Scientist: The target is an antibiotic biosynthesis monooxygenase from Neisseriaceae, and the site spans helices, a loop and a neighbouring strand. The binder is an antibody Fv, numbered sequentially along each chain.

Target: MVQSSEVFVTAQFRVRPGQEEAMRSLLNKLAEATRTEAGCLSYRYCQSTTEPLCLTSIEHWQDGTAEAAHWKTPHLQEALIALGGLMDGEAEVHRYRPFE

Starting binder: VH: EVQLQQSGPELVQPGASVKISCKTSGYSSTIFWRHWVKQSHGKSLEWIGGINSQADEISYKQSFKDKATLTVDKSSSTAYMELNSLTSEDSAVYYCATFLSRYWGQGTLVTVSA VL: DILLTQSPAILSVSPGERVSFSCRASQSAKDSIHWFQQRINGSPRLLIEYLGRLASGIPSRFSGSGSGTDFTLTINSVESEDIADYYCQQINIYTATFGSGTKLEIK

Computed backbone of the complex, before any changes:
């Protein structure tokens, strides 16, 4: 029997000190555009409660095809280049399926 | 603090294959993007291709599509490039680099004996 | 595909002189132009990212500028340690393009 095709994703990264407002503006714009994509069930950015410069996306996609298409969208591609200037280091991306 | 350590120099015969490794340290174990670049002696840098292990995507410059094969072993944080059917024109230094080419490996010299 | 043309191929200057490296794009590159230094037997080293942002540990004598299709790397007062090849780069998440390079020589 086939289980859920849904995919959950976290993308964890750090903000360069002093770039918090630029990062917030960029991520808000990216999240708004991403929520309009086919197969995006929810998409938001969250801040660590103990490490203020540590952020993560919390993403919910209908299936792996929807999440793969996200990587090819103009709004993500433009954001990733801009993110390179605002991040300290690289992003760490993890994918999950429902655990039931 | 990020470091990319490439495998050592290779001396190979025409027609052979070679597999170059690029191990990342100083980050978490997850590889995001790795790019590969060719530099023939006295020549400019030429992009070969890149692998996004997070989206299971591989992109090649057209001229390298049948020459290079890119893979990643996430458990060891190591990216690989295999070059096949080597000729003297493949003799070069090969570099790996991170997302947006921010960090570079030390390069791997491949010499194809004529 | 974007093509990056660097000129001249060789710059020869005296220590202390100001030198400029030109990079021209075949189409608008916005602020996604980066500059690299490569000393003999070394790997490329990031100097300038995003048009004019100085990379960590790079001396302030280096600067970058430009817009549209014309981009410039400048060394305000060349030192002997600056002998190297210099490359411009435009990169997106799927592809990268390098300029042909300019060799800096010291007279």

Colleague: All structures and binding changes here are computed, with nothing measured at the bench. Residues I call heavy or light are the binder's; the rest are the target's. Initially, the heavy chain meets W71, K72, G84 and the stretch from E90 to R95, while the light chain reaches R16, W71 and the helix from Q77 to G85.

Scientist: The first step changes R to E at heavy position 34 and I to V at light 93. Is recognition compromised?

Colleague: No, predicted recognition is about the same, so the start remains our reference. Heavy 34 loses its salt bridge with E90, while light V93 keeps Q77 and adds I81. The bridge seems dispensable here, unless the added contacts compensate.

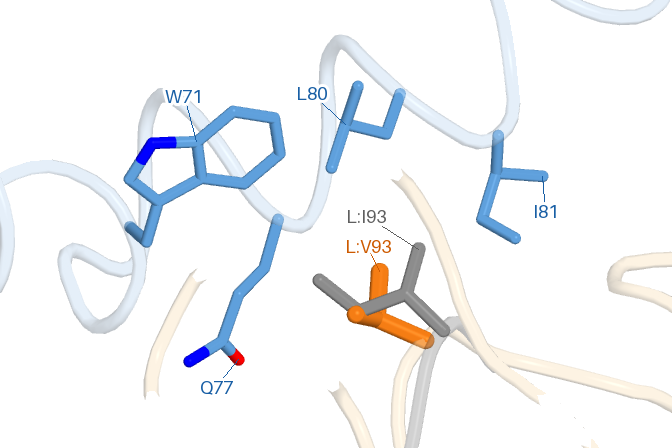
Light I93V near W71, Q77, L80 and I81, with the old side chain gray, the new orange and target residues blue. These views use one predicted model apiece and draw its polar contacts as dashes; the text counts only contacts that most of the models share.

Scientist: Do F to H at heavy 32 and N to R at heavy 52 make a better or worse binder?

Colleague: Neither; it is predicted to stay comparable. Heavy 32 trades contact with W71 for hydrogen bonds to E90 and E92, and heavy R52 reaches V93. The pose shifts and heavy R102 loses its bond to G84, so gains may cancel losses.

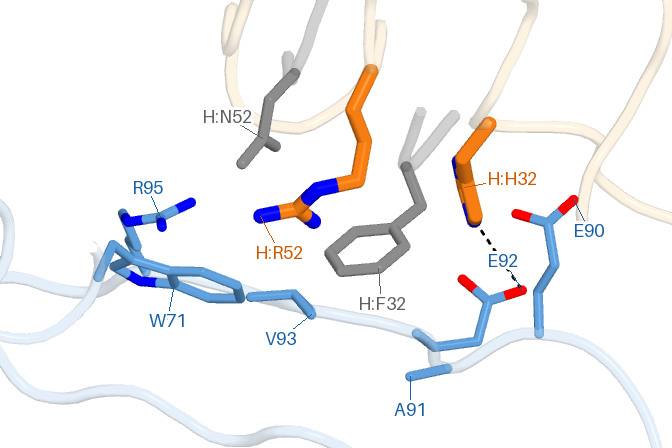
Heavy F32H and N52R with W71, E90, E92 and V93.

Scientist: With S to T at heavy 28, N to M at heavy 52 and S to H at light 32, is binding stronger or weaker?

Colleague: About equivalent in the model. Heavy M52 finds W71 and light H32 finds I81, but heavy 28 leaves E92 and heavy F32 leaves W71. That looks like an exchange of contacts.

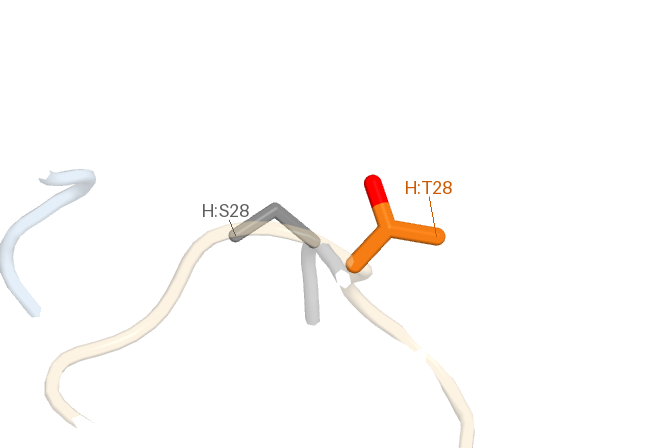
Heavy S28T, with the old binder laid onto the new pose and no target residue near enough to draw.

Scientist: Do Y to F at heavy 27, R to Y at heavy 34 and Y to W at light 94 raise, lower or preserve binding?

Colleague: They lower predicted binding. Heavy R34 paired with E90, and light Y94 touched Q77 and bonded to W71's backbone. The variant cannot be placed reliably, so contacts cannot identify the cause.

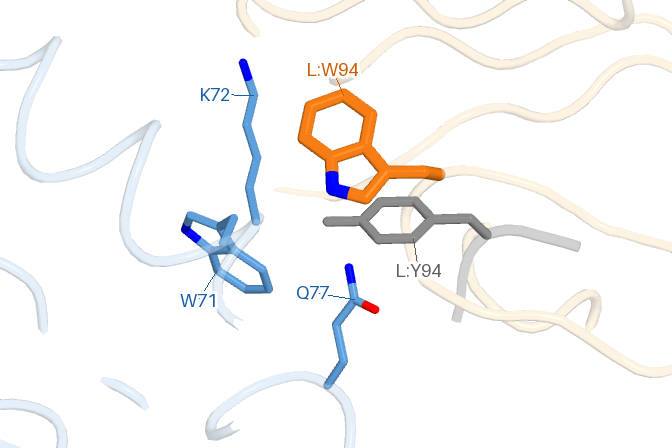
Light Y94W with W71, K72 and Q77.

Scientist: Is a variant with S to T at heavy 28, L to F at heavy 100 and A to I at light 29 stronger?

Colleague: No, it is predicted to be equivalent. The larger heavy F100 adds I81 to leucine's contact with G84, but heavy T28 only grazes E92. Light 29 stays off the target.

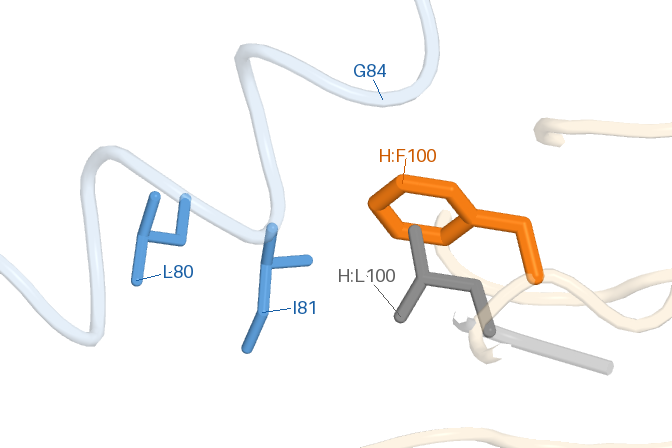
Heavy L100F with L80, I81 and G84.

Scientist: Do S to G at heavy 29, R to N at light 53 and Y to R at light 94 compromise recognition?

Colleague: No, modelled recognition hardly moves. Light N53 removes a positive charge beside R16 but loses G85. Light R94 bonds to Q77 instead of W71's backbone, and heavy G29 skims the strand. Relieved repulsion may balance lost bonds.

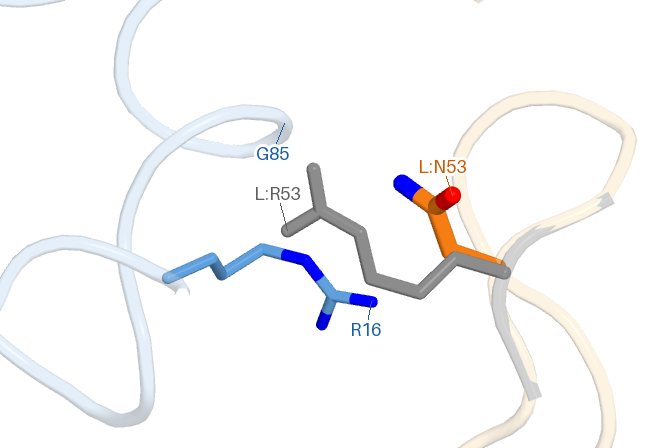
Light R53N with R16 and G85, the old binder laid onto the new pose.

Scientist: Take S to T at heavy 28, L to F at heavy 100 and A to L at light 96. Better or worse?

Colleague: A far better binder by prediction, and all three changes enter the new reference. Heavy T28 now hydrogen-bonds to E92. Heavy F100 extends from G84 to M87 and E90, bonding to E90 through its backbone. Glycine's lack of a side chain plausibly leaves room for the ring. Yet the same heavy changes gave no gain alongside light I29. Light L96 makes no steady target contact, so it may help indirectly, or light I29 may have masked a benefit.

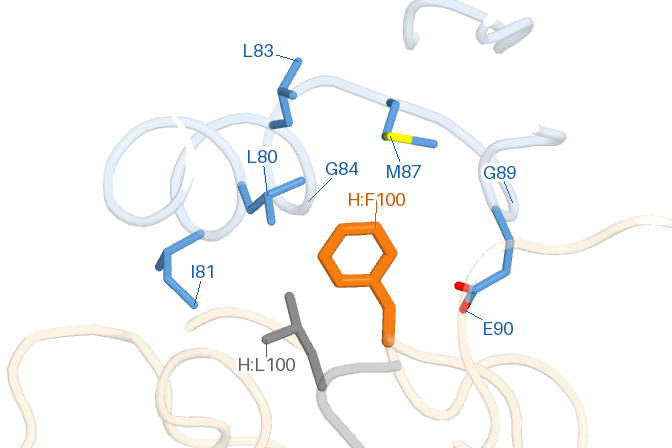
Heavy L100F with I81, G84, M87 and E90.

Scientist: Now R to F at light 53, I to L at light 91 and Y to K at light 94. Stronger than this reference, or weaker?

Colleague: Neither, the model suggests. Light F53 keeps R16 but loses G85, light L91 settles against I81, and light K94 retains only a faint touch on Q77. The pose shifts, apparently accommodating these substitutions without net gain.

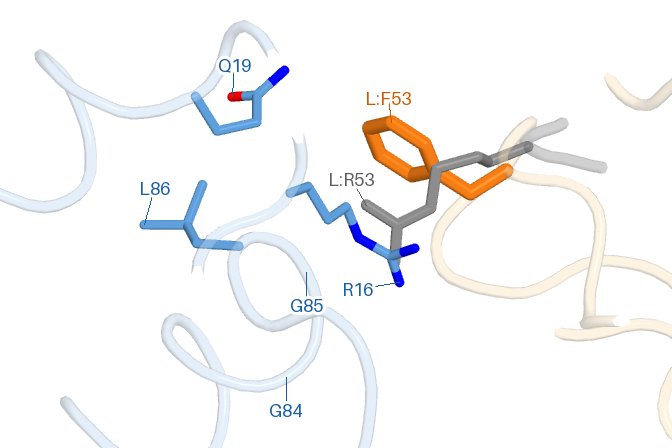
Light R53F with R16, G84 and G85.

Scientist: What do S to D at heavy 101, Y to F at light 50 and I to P at light 93 do to binding?

Colleague: They lower it greatly in the prediction. Light F50 still covers G84 and G85 but lacks the hydroxyl for backbone hydrogen bonds. Light P93 loses Q77. Heavy D101 puts an acid where serine brushed E90, and heavy T98 and F99 lose contacts with that glutamate. Repulsion is plausible, though no change is isolated.

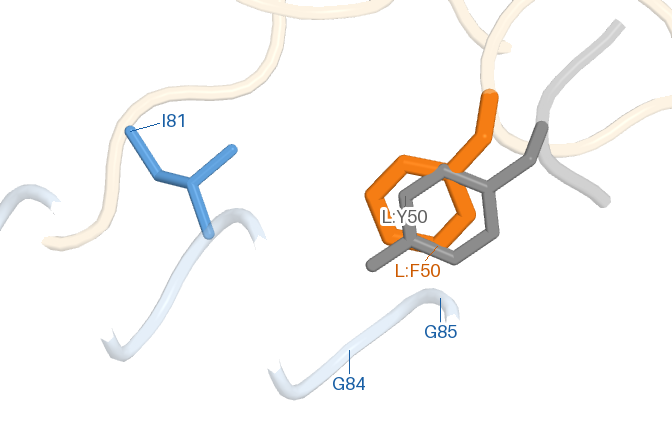
Light Y50F with I81, G84 and G85.

Scientist: Do T to A at heavy 30 and I to M at light 91 give a stronger binder?

Colleague: Yes, stronger as modelled, and both carry into the reference. Heavy A30 keeps H94 and gains a backbone-to-backbone hydrogen bond with V93, while heavy F32 gains one with A91. The smaller side chain may let the loop pair with the strand's edge. Light M91 loses a faint contact with I81, and its share is unknown.

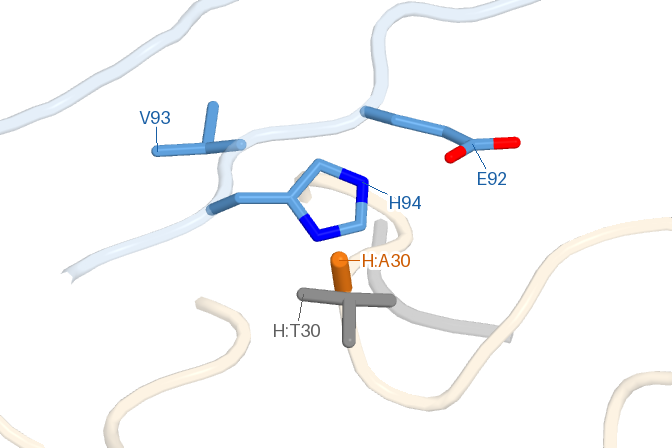
Heavy T30A with E92, V93 and H94.

Scientist: Do F to L at heavy 99 and Y to L at heavy 103 compromise recognition?

Colleague: Yes, predicted recognition suffers. Heavy 99 loses its backbone bond to E90, heavy 103 leaves E90, and heavy F32's bond to A91 goes too. The rings may hold their loop in shape around E90.

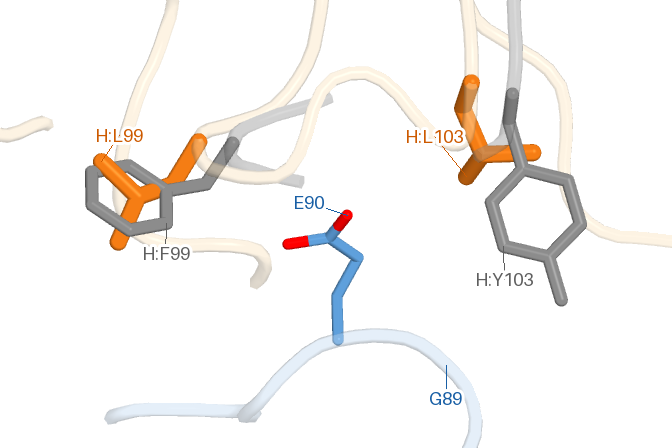
Heavy F99L and Y103L with G89 and E90.

Scientist: Consider S to T at heavy 53, Q to M at heavy 54 and F to P at heavy 100. Better or worse?

Colleague: Far worse, by prediction. Heavy M54 adds W71 and V93, while heavy T53 slips off the strand. Heavy P100 loses G84 and M87 and has no backbone NH to donate to E90. The strand pairing also disappears, so the added hydrophobic contact seems poor compensation.

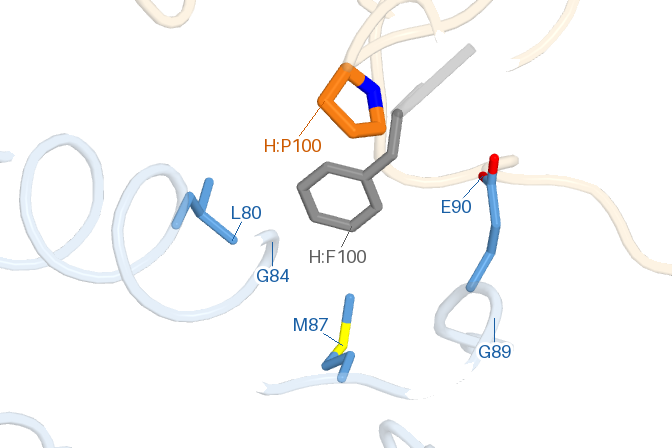
Heavy F100P with G84, M87 and E90.

Scientist: With F to V at heavy 32 and F to A at heavy 100, is it stronger or weaker?

Colleague: Much weaker in the model, with no dependable placement. Heavy F32 lay against W71, L80, A91 and V93, and heavy F100 against G84, M87 and E90. Shrinking both probably removes too much buried surface.

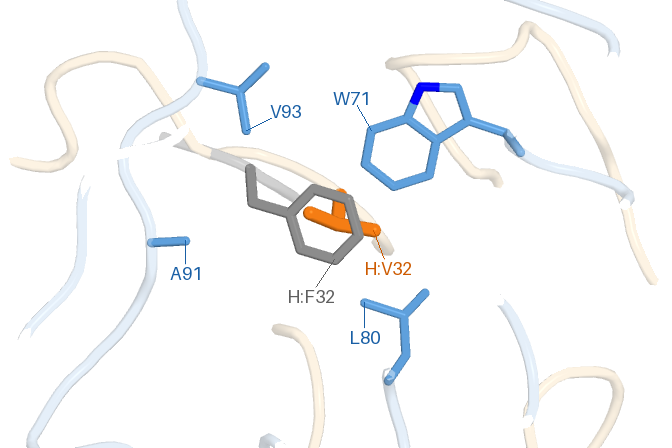
Heavy F32V with W71, L80, A91 and V93.

Scientist: How do F to N at heavy 99 and Y to W at heavy 103 affect binding?

Colleague: They lower computed binding sharply. Heavy W103 still touches E90, but heavy N99 loses the backbone bond there, and the pairing with A91 and V93 goes. As with leucine, replacing heavy F99 may unsettle the loop.

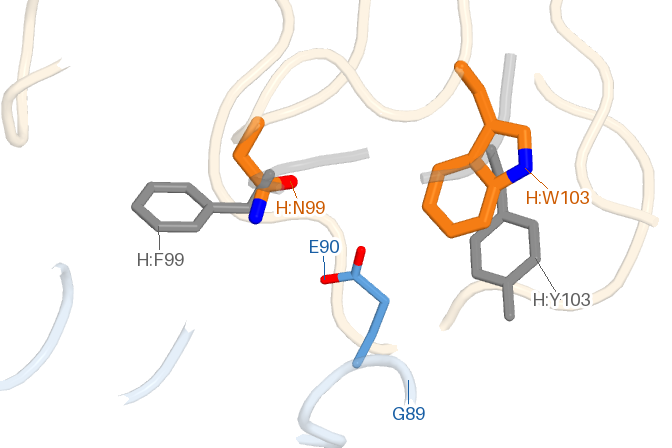
Heavy Y103W and F99N with G89 and E90.

Scientist: Is it stronger with Y to T at heavy 27 and E to W at light 49?

Colleague: No, it is predicted to be far weaker. Light W49 touches R16 but cannot replace the salt bridge. Heavy 27 loses only a slight contact with E92, though its ring may also have supported the loop, since heavy A30 leaves H94.

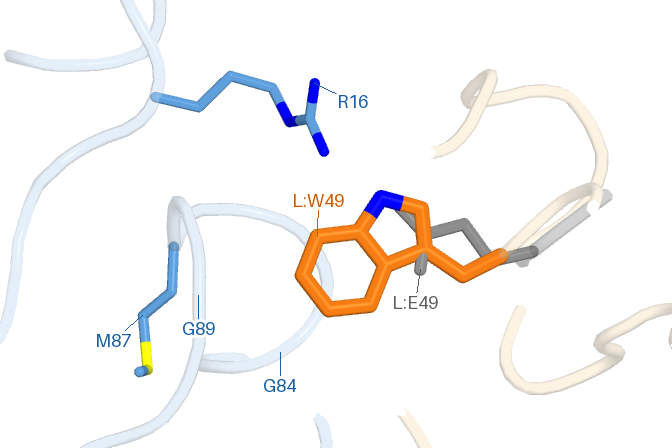
Light E49W with R16, G84 and M87.

Scientist: Do F to Y at heavy 100 and E to K at light 49 compromise recognition?

Colleague: Yes, severely in the prediction. Light K49 bonds to the backbone of G84 and M87 but faces R16 with a like charge. Heavy Y100 gains a bond to L80's backbone and loses the one to E90. The pose shifts and the strand pairing breaks. Both replacements of light E49 accompany large losses, suggesting its charge matters.

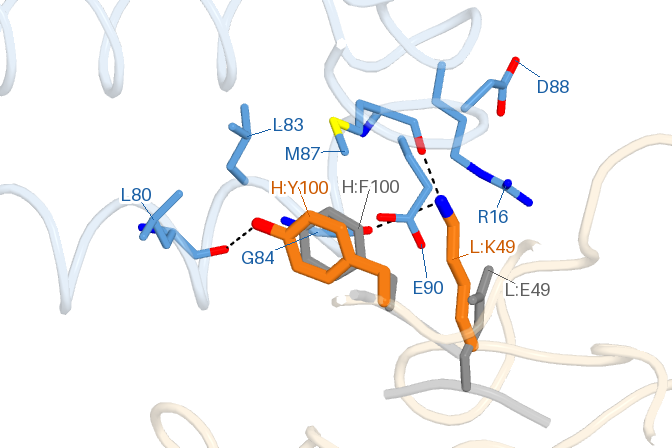
Heavy F100Y and light E49K with R16, L80, G84, M87 and E90.

Scientist: Do A to T at heavy 30, S to T at heavy 53 and F to W at heavy 99 make it better or worse?

Colleague: The model makes it far worse. Heavy T30 still bonds to V93, but no longer backbone to backbone, and heavy T53 loses its light touch on the strand. Heavy W99 reaches L80 and M87 while losing its backbone bond to E90. Extra bulk may disturb the backbone alignment.

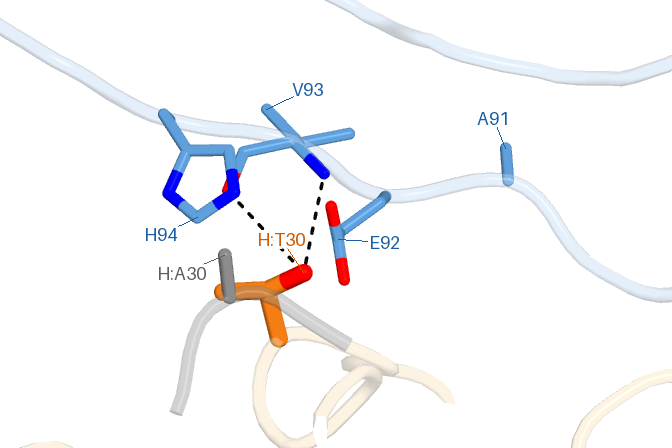
Heavy A30T with A91, E92, V93 and H94.

Scientist: Which design is best overall?

Colleague: The one from step ten, carrying heavy T28, A30 and F100 with light M91 and L96. Its predicted binding is far better than the start's, with moderate confidence in the interface.

Final binder: VH: EVQLQQSGPELVQPGASVKISCKTSGYTSAIFWRHWVKQSHGKSLEWIGGINSQADEISYKQSFKDKATLTVDKSSSTAYMELNSLTSEDSAVYYCATFFSRYWGQGTLVTVSA VL: DILLTQSPAILSVSPGERVSFSCRASQSAKDSIHWFQQRINGSPRLLIEYLGRLASGIPSRFSGSGSGTDFTLTINSVESEDIADYYCQQMNIYTLTFGSGTKLEIK

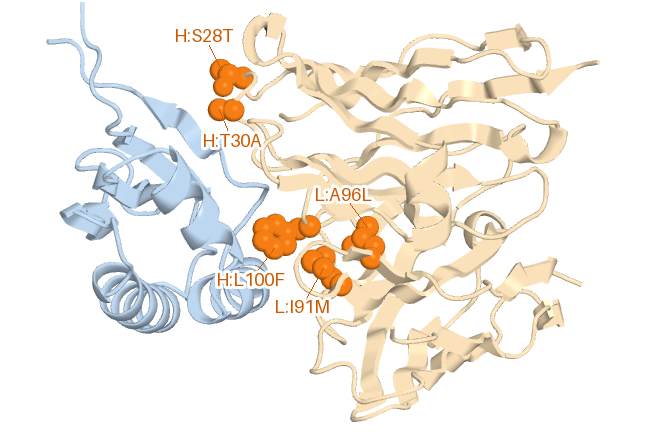
The final complex, target pale blue and binder pale orange, with side chains that differ from the start as orange spheres.

Scientist: What does this target want from a binder?

Colleague: The predictions favor backbone pairing with A91 and V93, with a small residue at heavy 30 and phenylalanine at heavy 32 against W71 and L80. They favor phenylalanines at heavy 99 and 100 and tyrosine at heavy 103 around E90, with heavy R102 bonding to the nearby backbone. On the light chain, they favor an acid at 49 facing R16 and tyrosine at 50 bonding to I81, while 53 and 94 seem more tolerant.

They disfavor shrinking the central rings, proline at heavy 100, an acid at heavy 101 and a positive charge at light 49. These lessons all come from combined changes, but added contacts repeatedly fail to make up for lost backbone bonds around E90 and the strand.